Tuning a nanobody against a TerB family protein

The target was a TerB family tellurite resistance protein from Flavobacteriales.

Target sequence: MSIASYFESGETRQDKGHVKNLVLLAQADGHVSDEELVLIHRIGRHVGLTYSQIGEIIDDPHGYPVIPPVSKLERIEHMAHMADIIQADGVVDQKEMDLLGVFAIQIGFEDVADAHVEEILAMLKEDMDYEDIAEKLAKV

Starting nanobody: QVQLVESGGGLVQAEGSLRLSCLVSGDDSDFIFLGWYRQAPGKQREFVARILDKGTKNYADSVRGRFTISKDNSKKTLYLQMGSLQPEDTAVYYCRLEQESDYWGQGTQVTVSS

This is the structural model for those sequences.
Amino acid sequence: MSIASYFESGETRQDKGHVKNLVLLAQADGHVSDEELVLIHRIGRHVGLTYSQIGEIIDDPHGYPVIPPVSKLERIEHMAHMADIIQADGVVDQKEMDLLGVFAIQIGFEDVADAHVEEILAMLKEDMDYEDIAEKLAKV
Amino acid sequence: QVQLVESGGGLVQAEGSLRLSCLVSGDDSDFIFLGWYRQAPGKQREFVARILDKGTKNYADSVRGRFTISKDNSKKTLYLQMGSLQPEDTAVYYCRLEQESDYWGQGTQVTVSS
Repeated sequence: MSIASYFESGETRQDKGHVKNLVLLAQADGHVSDEELVLIHRIGRHVGLTYSQIGEIIDDPHGYPVIPPVSKLERIEHMAHMADIIQADGVVDQKEMDLLGVFAIQIGFEDVADAHVEEILAMLKEDMDYEDIAEKLAKV
Repeated sequence: QVQLVESGGGLVQAEGSLRLSCLVSGDDSDFIFLGWYRQAPGKQREFVARILDKGTKNYADSVRGRFTISKDNSKKTLYLQMGSLQPEDTAVYYCRLEQESDYWGQGTQVTVSS
């Protein structure tokens, strides 16, 4: 454990674990597209990570444990980020869907069905932003 | 606020070599990737190679083993070393920097004659 990681906030550690999952999803088929790289960076910067921090995770996505978000709203928002990565190149395959299901459990859903994956994908195709998706589905 | 200027294109015989350069001026301290793309007449622009901010390199399958991307940070210059060139490599080659927005150079023509 470095001195820097000792002073890192719990929020920053949670954000890094989340971005690590985005990277693993994008790499699931052995390579990452331009679109996936841009989206990973956009999401990572939005949650407050620097370009350098995001770059480190992309270079080596190991050693970043998942810290489950405490709220349903935040869990659904994380699902929306992950679903958007999966659909970024226009093709969603079963390997990516299976991995998404594993990550849904990791971030605190009791059952994959509770993660609203198909509804989230439909809302993303309608260009609904992540926060609106999360607010709508947290009420269900 | 970022400008990209490519150079090094030209006419070369098949099996020959060229090195393309892309000078990056402006703020390149935060970027997602720098890359090379190419567009042959009547075709869509296609990915050739990219280098990420931590040095990871990716190549299109059609150029893997023949082309090498590199960056000299002190000169703020991206390079594409092209070897074993074939007529199919004939295209305008573009440099791209991806940050919050993307930036493209104007391109440099590479023509490979048989």

All structures and binding outcomes here were computed, and none was measured.

The first trial made the substitution L34M in the nanobody's CDR1 (numbering runs sequentially along each chain). Predicted affinity rose, and the variant became the current lead. Neither leucine nor methionine touched the target consistently, so the contacts did not explain the gain.

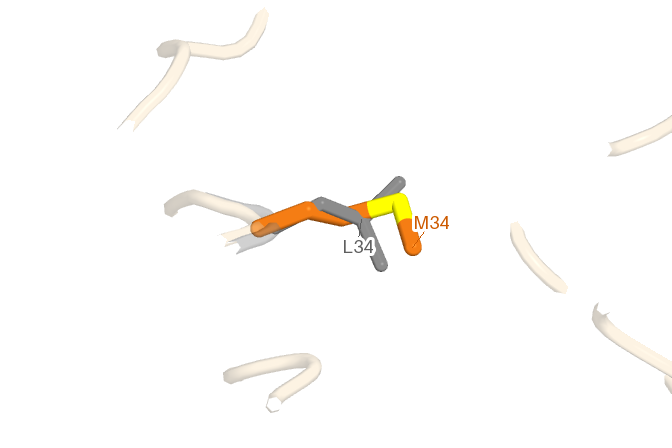
L34M, with no target residue near enough to draw; close-ups show the old side chain in gray, the new one in orange and target residues in blue. Throughout, dashed lines are the polar contacts of just the one model drawn; the text counts only contacts that most of the models share.

F31G, also in CDR1, was inferior by the score and was dropped. Phenylalanine and glycine each only grazed the target's Y51, but the neighboring binder residue D30 lost its packing against that tyrosine. Glycine makes a backbone more flexible, so it may have loosened the loop that held D30 in place.

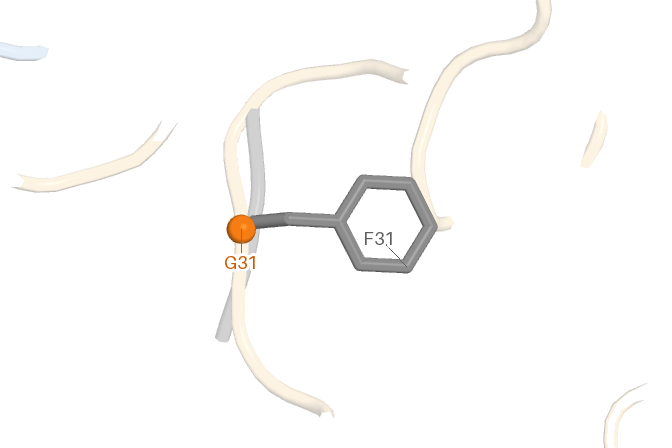
F31G, with no target residue close enough to be shown.

With R50Y in CDR2, predicted affinity fell sharply. The arginine had formed a salt bridge with the target's D34, hydrogen-bonded to the backbone of its V32 and packed against its L37. The variant could not be placed reliably on the target. Tyrosine has neither the positive charge nor the flexible reach of arginine, and probably could not cover those roles.

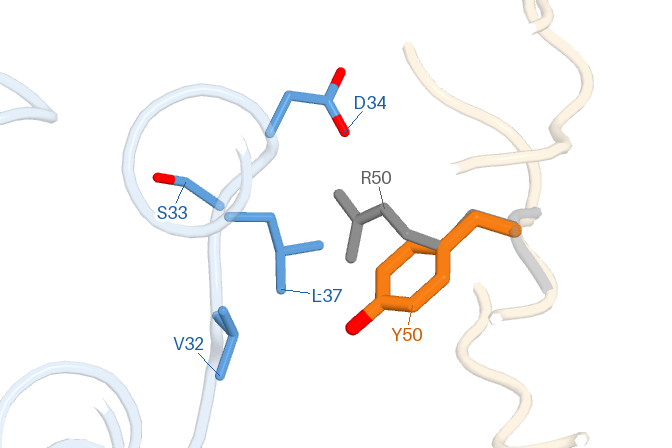
R50Y laid onto the earlier design's pose, with target residues V32, S33, D34 and L37.

The CDR1 substitution F33L was far inferior by the score. The phenylalanine had rested against the target's D34 and L37, and with leucine no convincing complex emerged. Since leucine is also hydrophobic, the site seemed to need something more specific, perhaps the size or flat face of the ring.

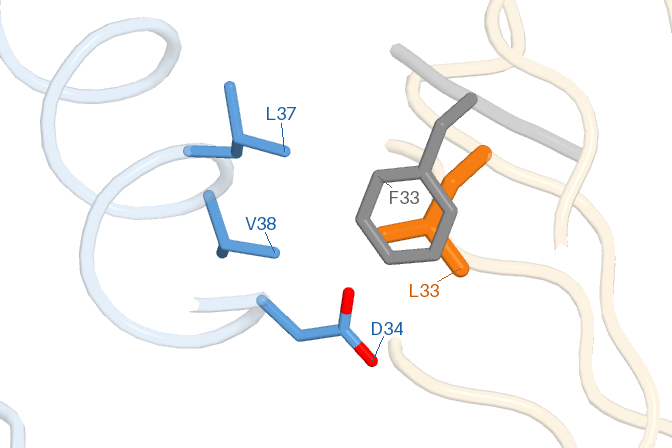
F33L beside target residues D34, L37 and V38.

Next door, I32N brought a large fall in predicted affinity. In the current lead, the isoleucine had packed against the target's L37, V38, H41 and Y51, whereas the variant's binding mode was uncertain. A polar amide is costly to bury without hydrogen-bond partners, which likely made asparagine a poor fit for this largely nonpolar patch.

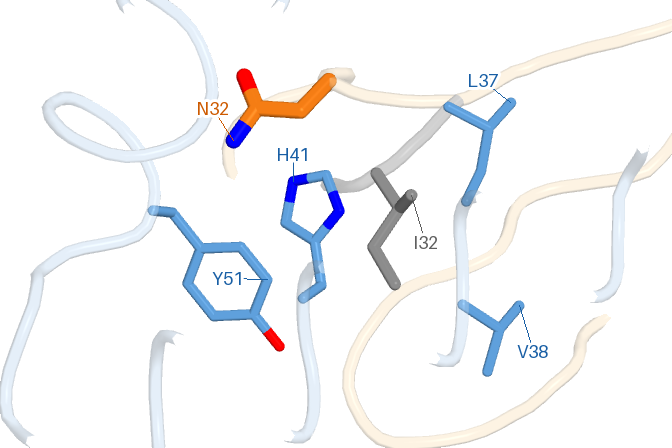
I32N laid onto the earlier design's pose, with target residues L37, V38, H41 and Y51.

F33A scored far below the current lead. Alanine reduced the side chain that had covered the target's D34 and L37 to a methyl group, and no dependable pose was found. Together with the leucine result, this suggested that smaller aliphatic residues could not stand in for the aromatic ring.

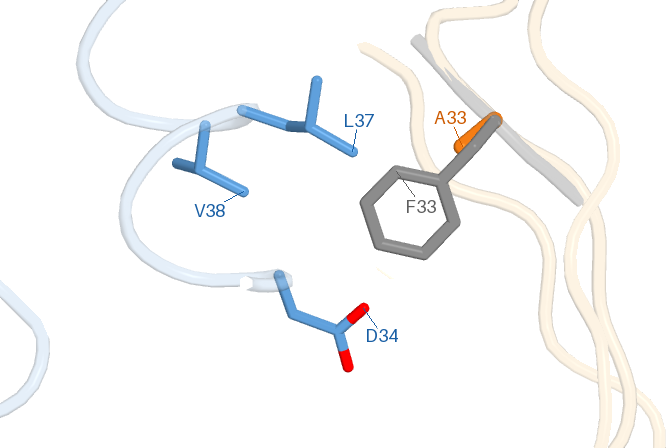
F33A laid onto the earlier design's pose, with target residues D34, L37 and V38.

D30N in CDR1 left predicted affinity about level and was not adopted. Asparagine packed against the target's Y51 as aspartate had, although the binder's I32 lost its own contact with that tyrosine. The two side chains have similar shapes, so the negative charge appeared to matter little.

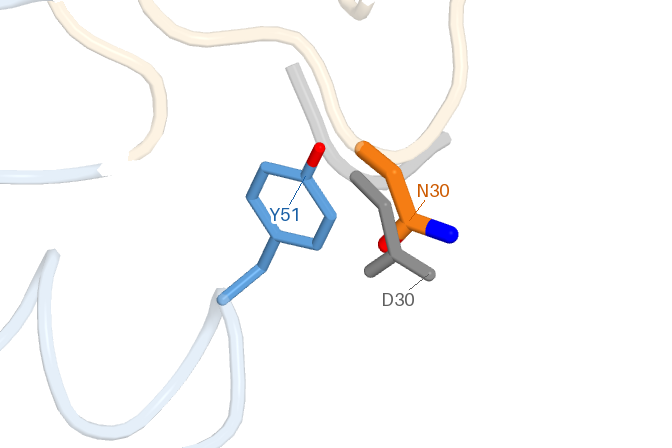
D30N next to the target's Y51.

In CDR2, L52I was inferior by a wide margin. The leucine had packed against the target's L37, but the isoleucine variant had no trustworthy placement. The two residues are isomers, which pointed to shape as the cause. Isoleucine branches right beside the backbone, where it may have crowded its neighbors or strained the loop.

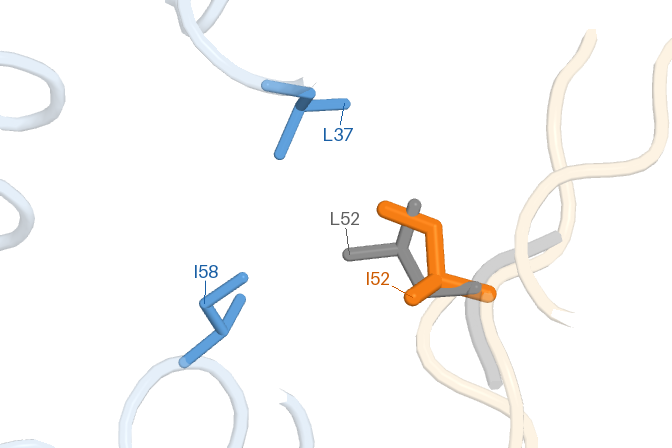
L52I laid onto the earlier design's pose, with target residues L37 and I58.

The adjacent substitution D53L raised predicted affinity and joined L34M in the current lead. Aspartate had only brushed the target's Y51 and G55, whereas leucine packed against Y51. The binder's E100, in CDR3, also gained a backbone hydrogen bond to that tyrosine. A nonpolar side chain suits an aromatic neighbor, and either new contact could have contributed.

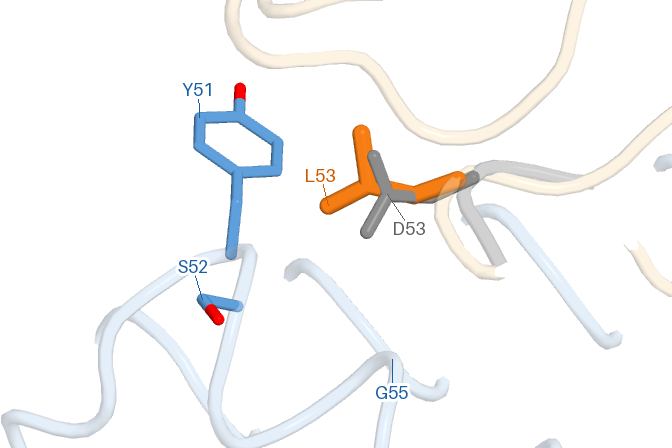
D53L with target residues Y51, S52 and G55.

Back in CDR1, D30G lowered predicted affinity. Aspartate had packed against the target's Y51, and glycine kept only a glancing contact. Given that asparagine had been tolerated, the likely cost was the missing side chain or a looser backbone, and not the lost charge.

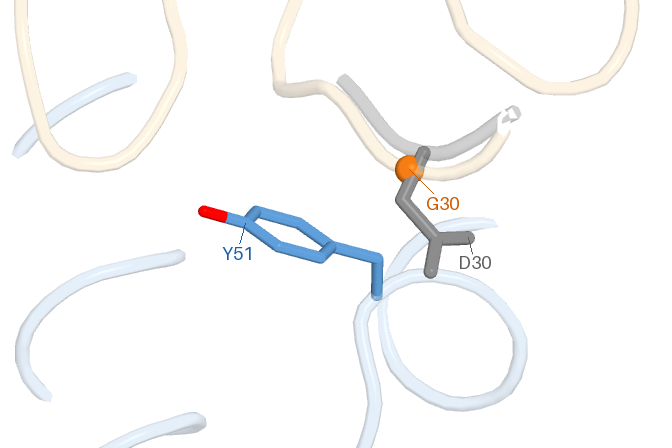
D30G near the target's Y51.

E98R, a charge reversal in CDR3, was superior by the score and was carried forward with L34M and D53L. Both glutamate and arginine packed against the target's V38. The arginine also lay close to the target's R42, a pairing of like charges that would ordinarily be unfavorable. The contacts therefore offered no clear reason for the improvement.

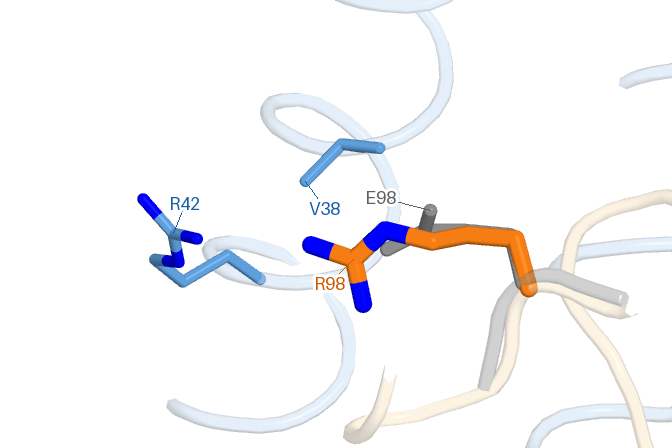
E98R with target residues V38 and R42.

Predicted affinity fell steeply with R50T in CDR2, and the variant had no well-defined position on the target. Threonine is short and neutral, so it was unlikely to replace arginine's salt bridge to the target's D34 or reach its V32 and L37. With both a bulky and a small neutral residue faring badly, the long, positively charged side chain looked important.

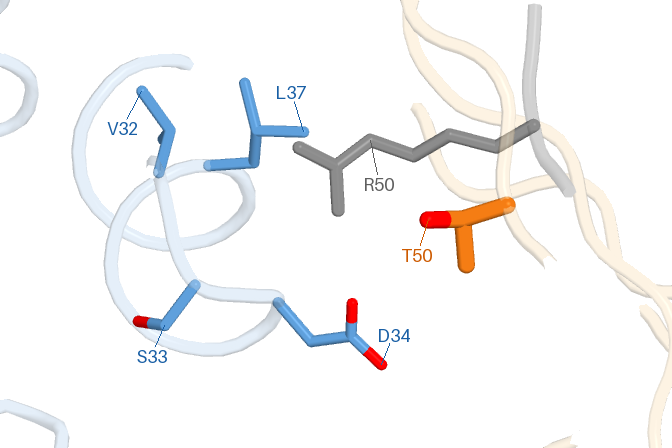
R50T alongside target residues V32, S33, D34 and L37.

K54S, further along CDR2, was inferior by the score. The lysine had hydrogen-bonded to the target's S52 and lain along its S52, G55, E56 and D59. Serine made only faint contact with G55 and D59, and the backbone hydrogen bond between the binder's E100 and the target's Y51 disappeared. Lysine's length probably let it span this stretch of helix, and its charge would have suited the acidic residues there.

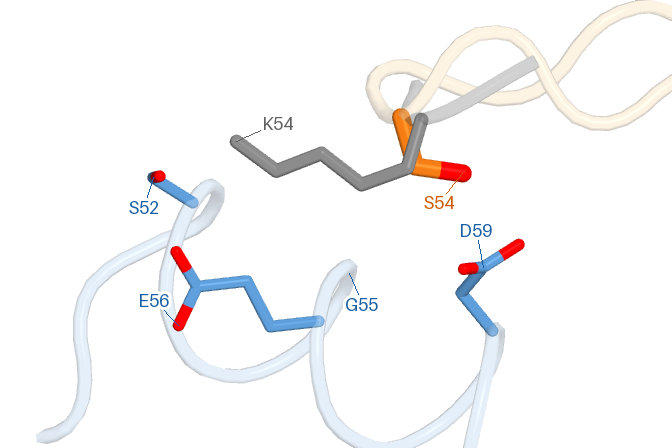
K54S with target residues S52, G55, E56 and D59.

D30P scored about even with the current lead, which stayed as it was. Proline preserved this CDR1 position's packing against the target's Y51, although the binder's E100 lost its backbone hydrogen bond to the tyrosine. Aspartate, asparagine and proline differ chemically, so what they shared was presumably enough bulk to touch the ring.

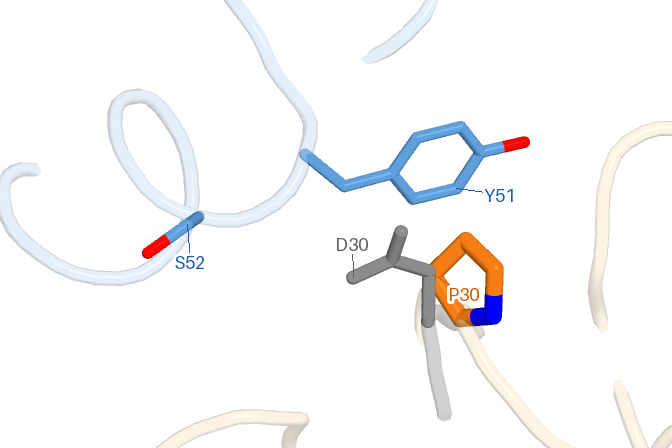
D30P beside target residues Y51 and S52.

When L53V was tried in CDR2, predicted affinity fell. Leucine had packed against the target's Y51, while valine lost that contact and just skimmed G55. Being nonpolar was apparently not enough, and the position seemed to need leucine's extra reach.

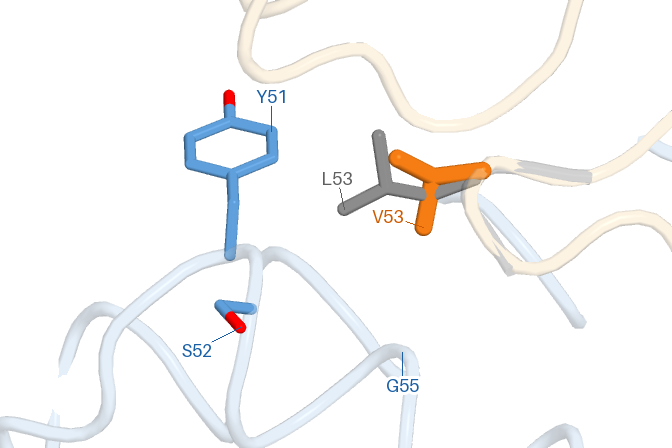
L53V with target residues Y51, S52 and G55.

I32V in CDR1 made no appreciable difference to the score and was not kept. Valine retained isoleucine's packing against the target's L37, V38 and H41, and the binder's E100 gained a salt bridge to the target's R45 without a net benefit. Set against the asparagine result, this suggested that nonpolar character mattered more here than one extra carbon.

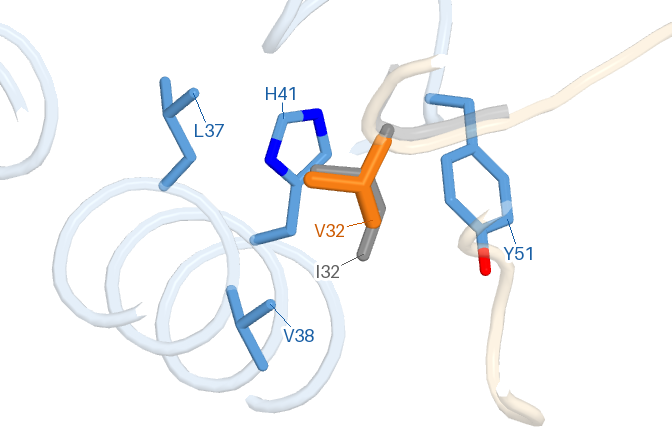
I32V with target residues L37, V38, H41 and Y51.

R50Y was tried again, now in the lead that included D53L and E98R, and it was far inferior by the score. The arginine had still been engaging the target's V32, D34 and L37, and the tyrosine variant again could not be positioned with confidence. The gains elsewhere did not appear to make that anchor dispensable.

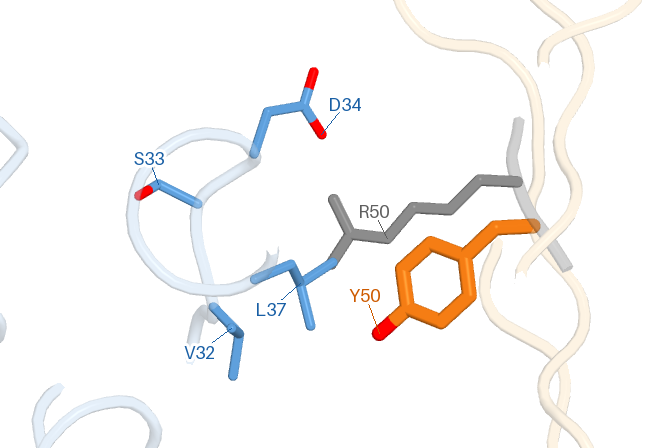
R50Y in the updated lead, with target residues V32, S33, D34 and L37.

L52M in CDR2 left predicted affinity essentially unchanged, and leucine was retained. Methionine packed against the target's I58 in place of L37, trading one hydrophobic partner for another. Like leucine, and unlike isoleucine, it has no branch beside the backbone, which may be why it was tolerated.

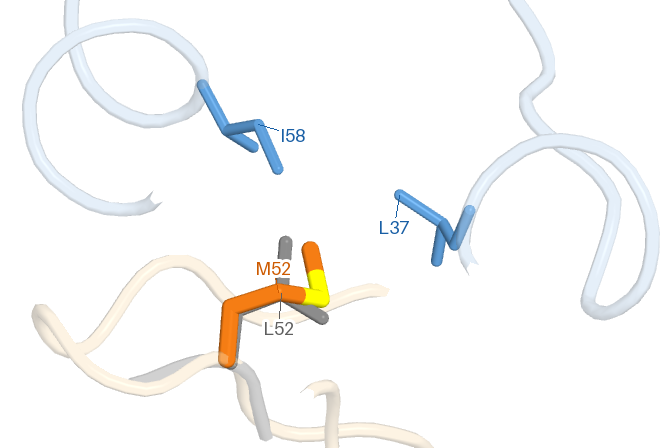
L52M with target residues L37 and I58.

The best design overall carried L34M, D53L and E98R. It was far superior to the starting nanobody by the score, and its interface was predicted with confidence.

Final nanobody: QVQLVESGGGLVQAEGSLRLSCLVSGDDSDFIFMGWYRQAPGKQREFVARILLKGTKNYADSVRGRFTISKDNSKKTLYLQMGSLQPEDTAVYYCRLRQESDYWGQGTQVTVSS

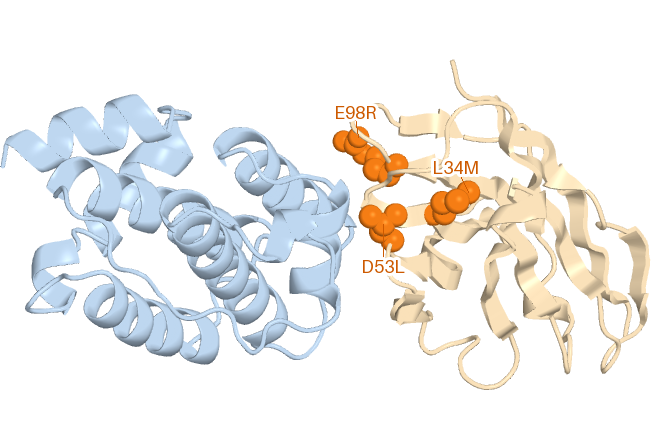
The whole final complex, with the target in pale blue, the binder in pale orange and the side chains that differ from the start as orange spheres.

Against this target, the predictions favor a binder anchored around the target's D34 and L37. On the nanobody, that means arginine at 50 for the salt bridge and backbone hydrogen bond, phenylalanine at 33, a nonpolar isoleucine or valine at 32, and leucine or methionine at 52. The binder's Y37 and R96 also bonded to the target's D34, and its T56 to the target's D59, but none of these three was varied.

Around the target's Y51 and the helix that follows it, the predictions favor side chains with enough reach: leucine at binder position 53, lysine at 54, and some modest bulk at 30. They also prefer methionine at 34 and arginine at 98, for reasons the contacts left open. The largest predicted losses, and so the main things to avoid, came from neutral replacements for the binder's R50, smaller aliphatic residues at 33, a polar residue at 32 and branching beside the backbone at 52. Glycine at 30 or 31 and shorter side chains at 53 or 54 were disfavored too, though less severely.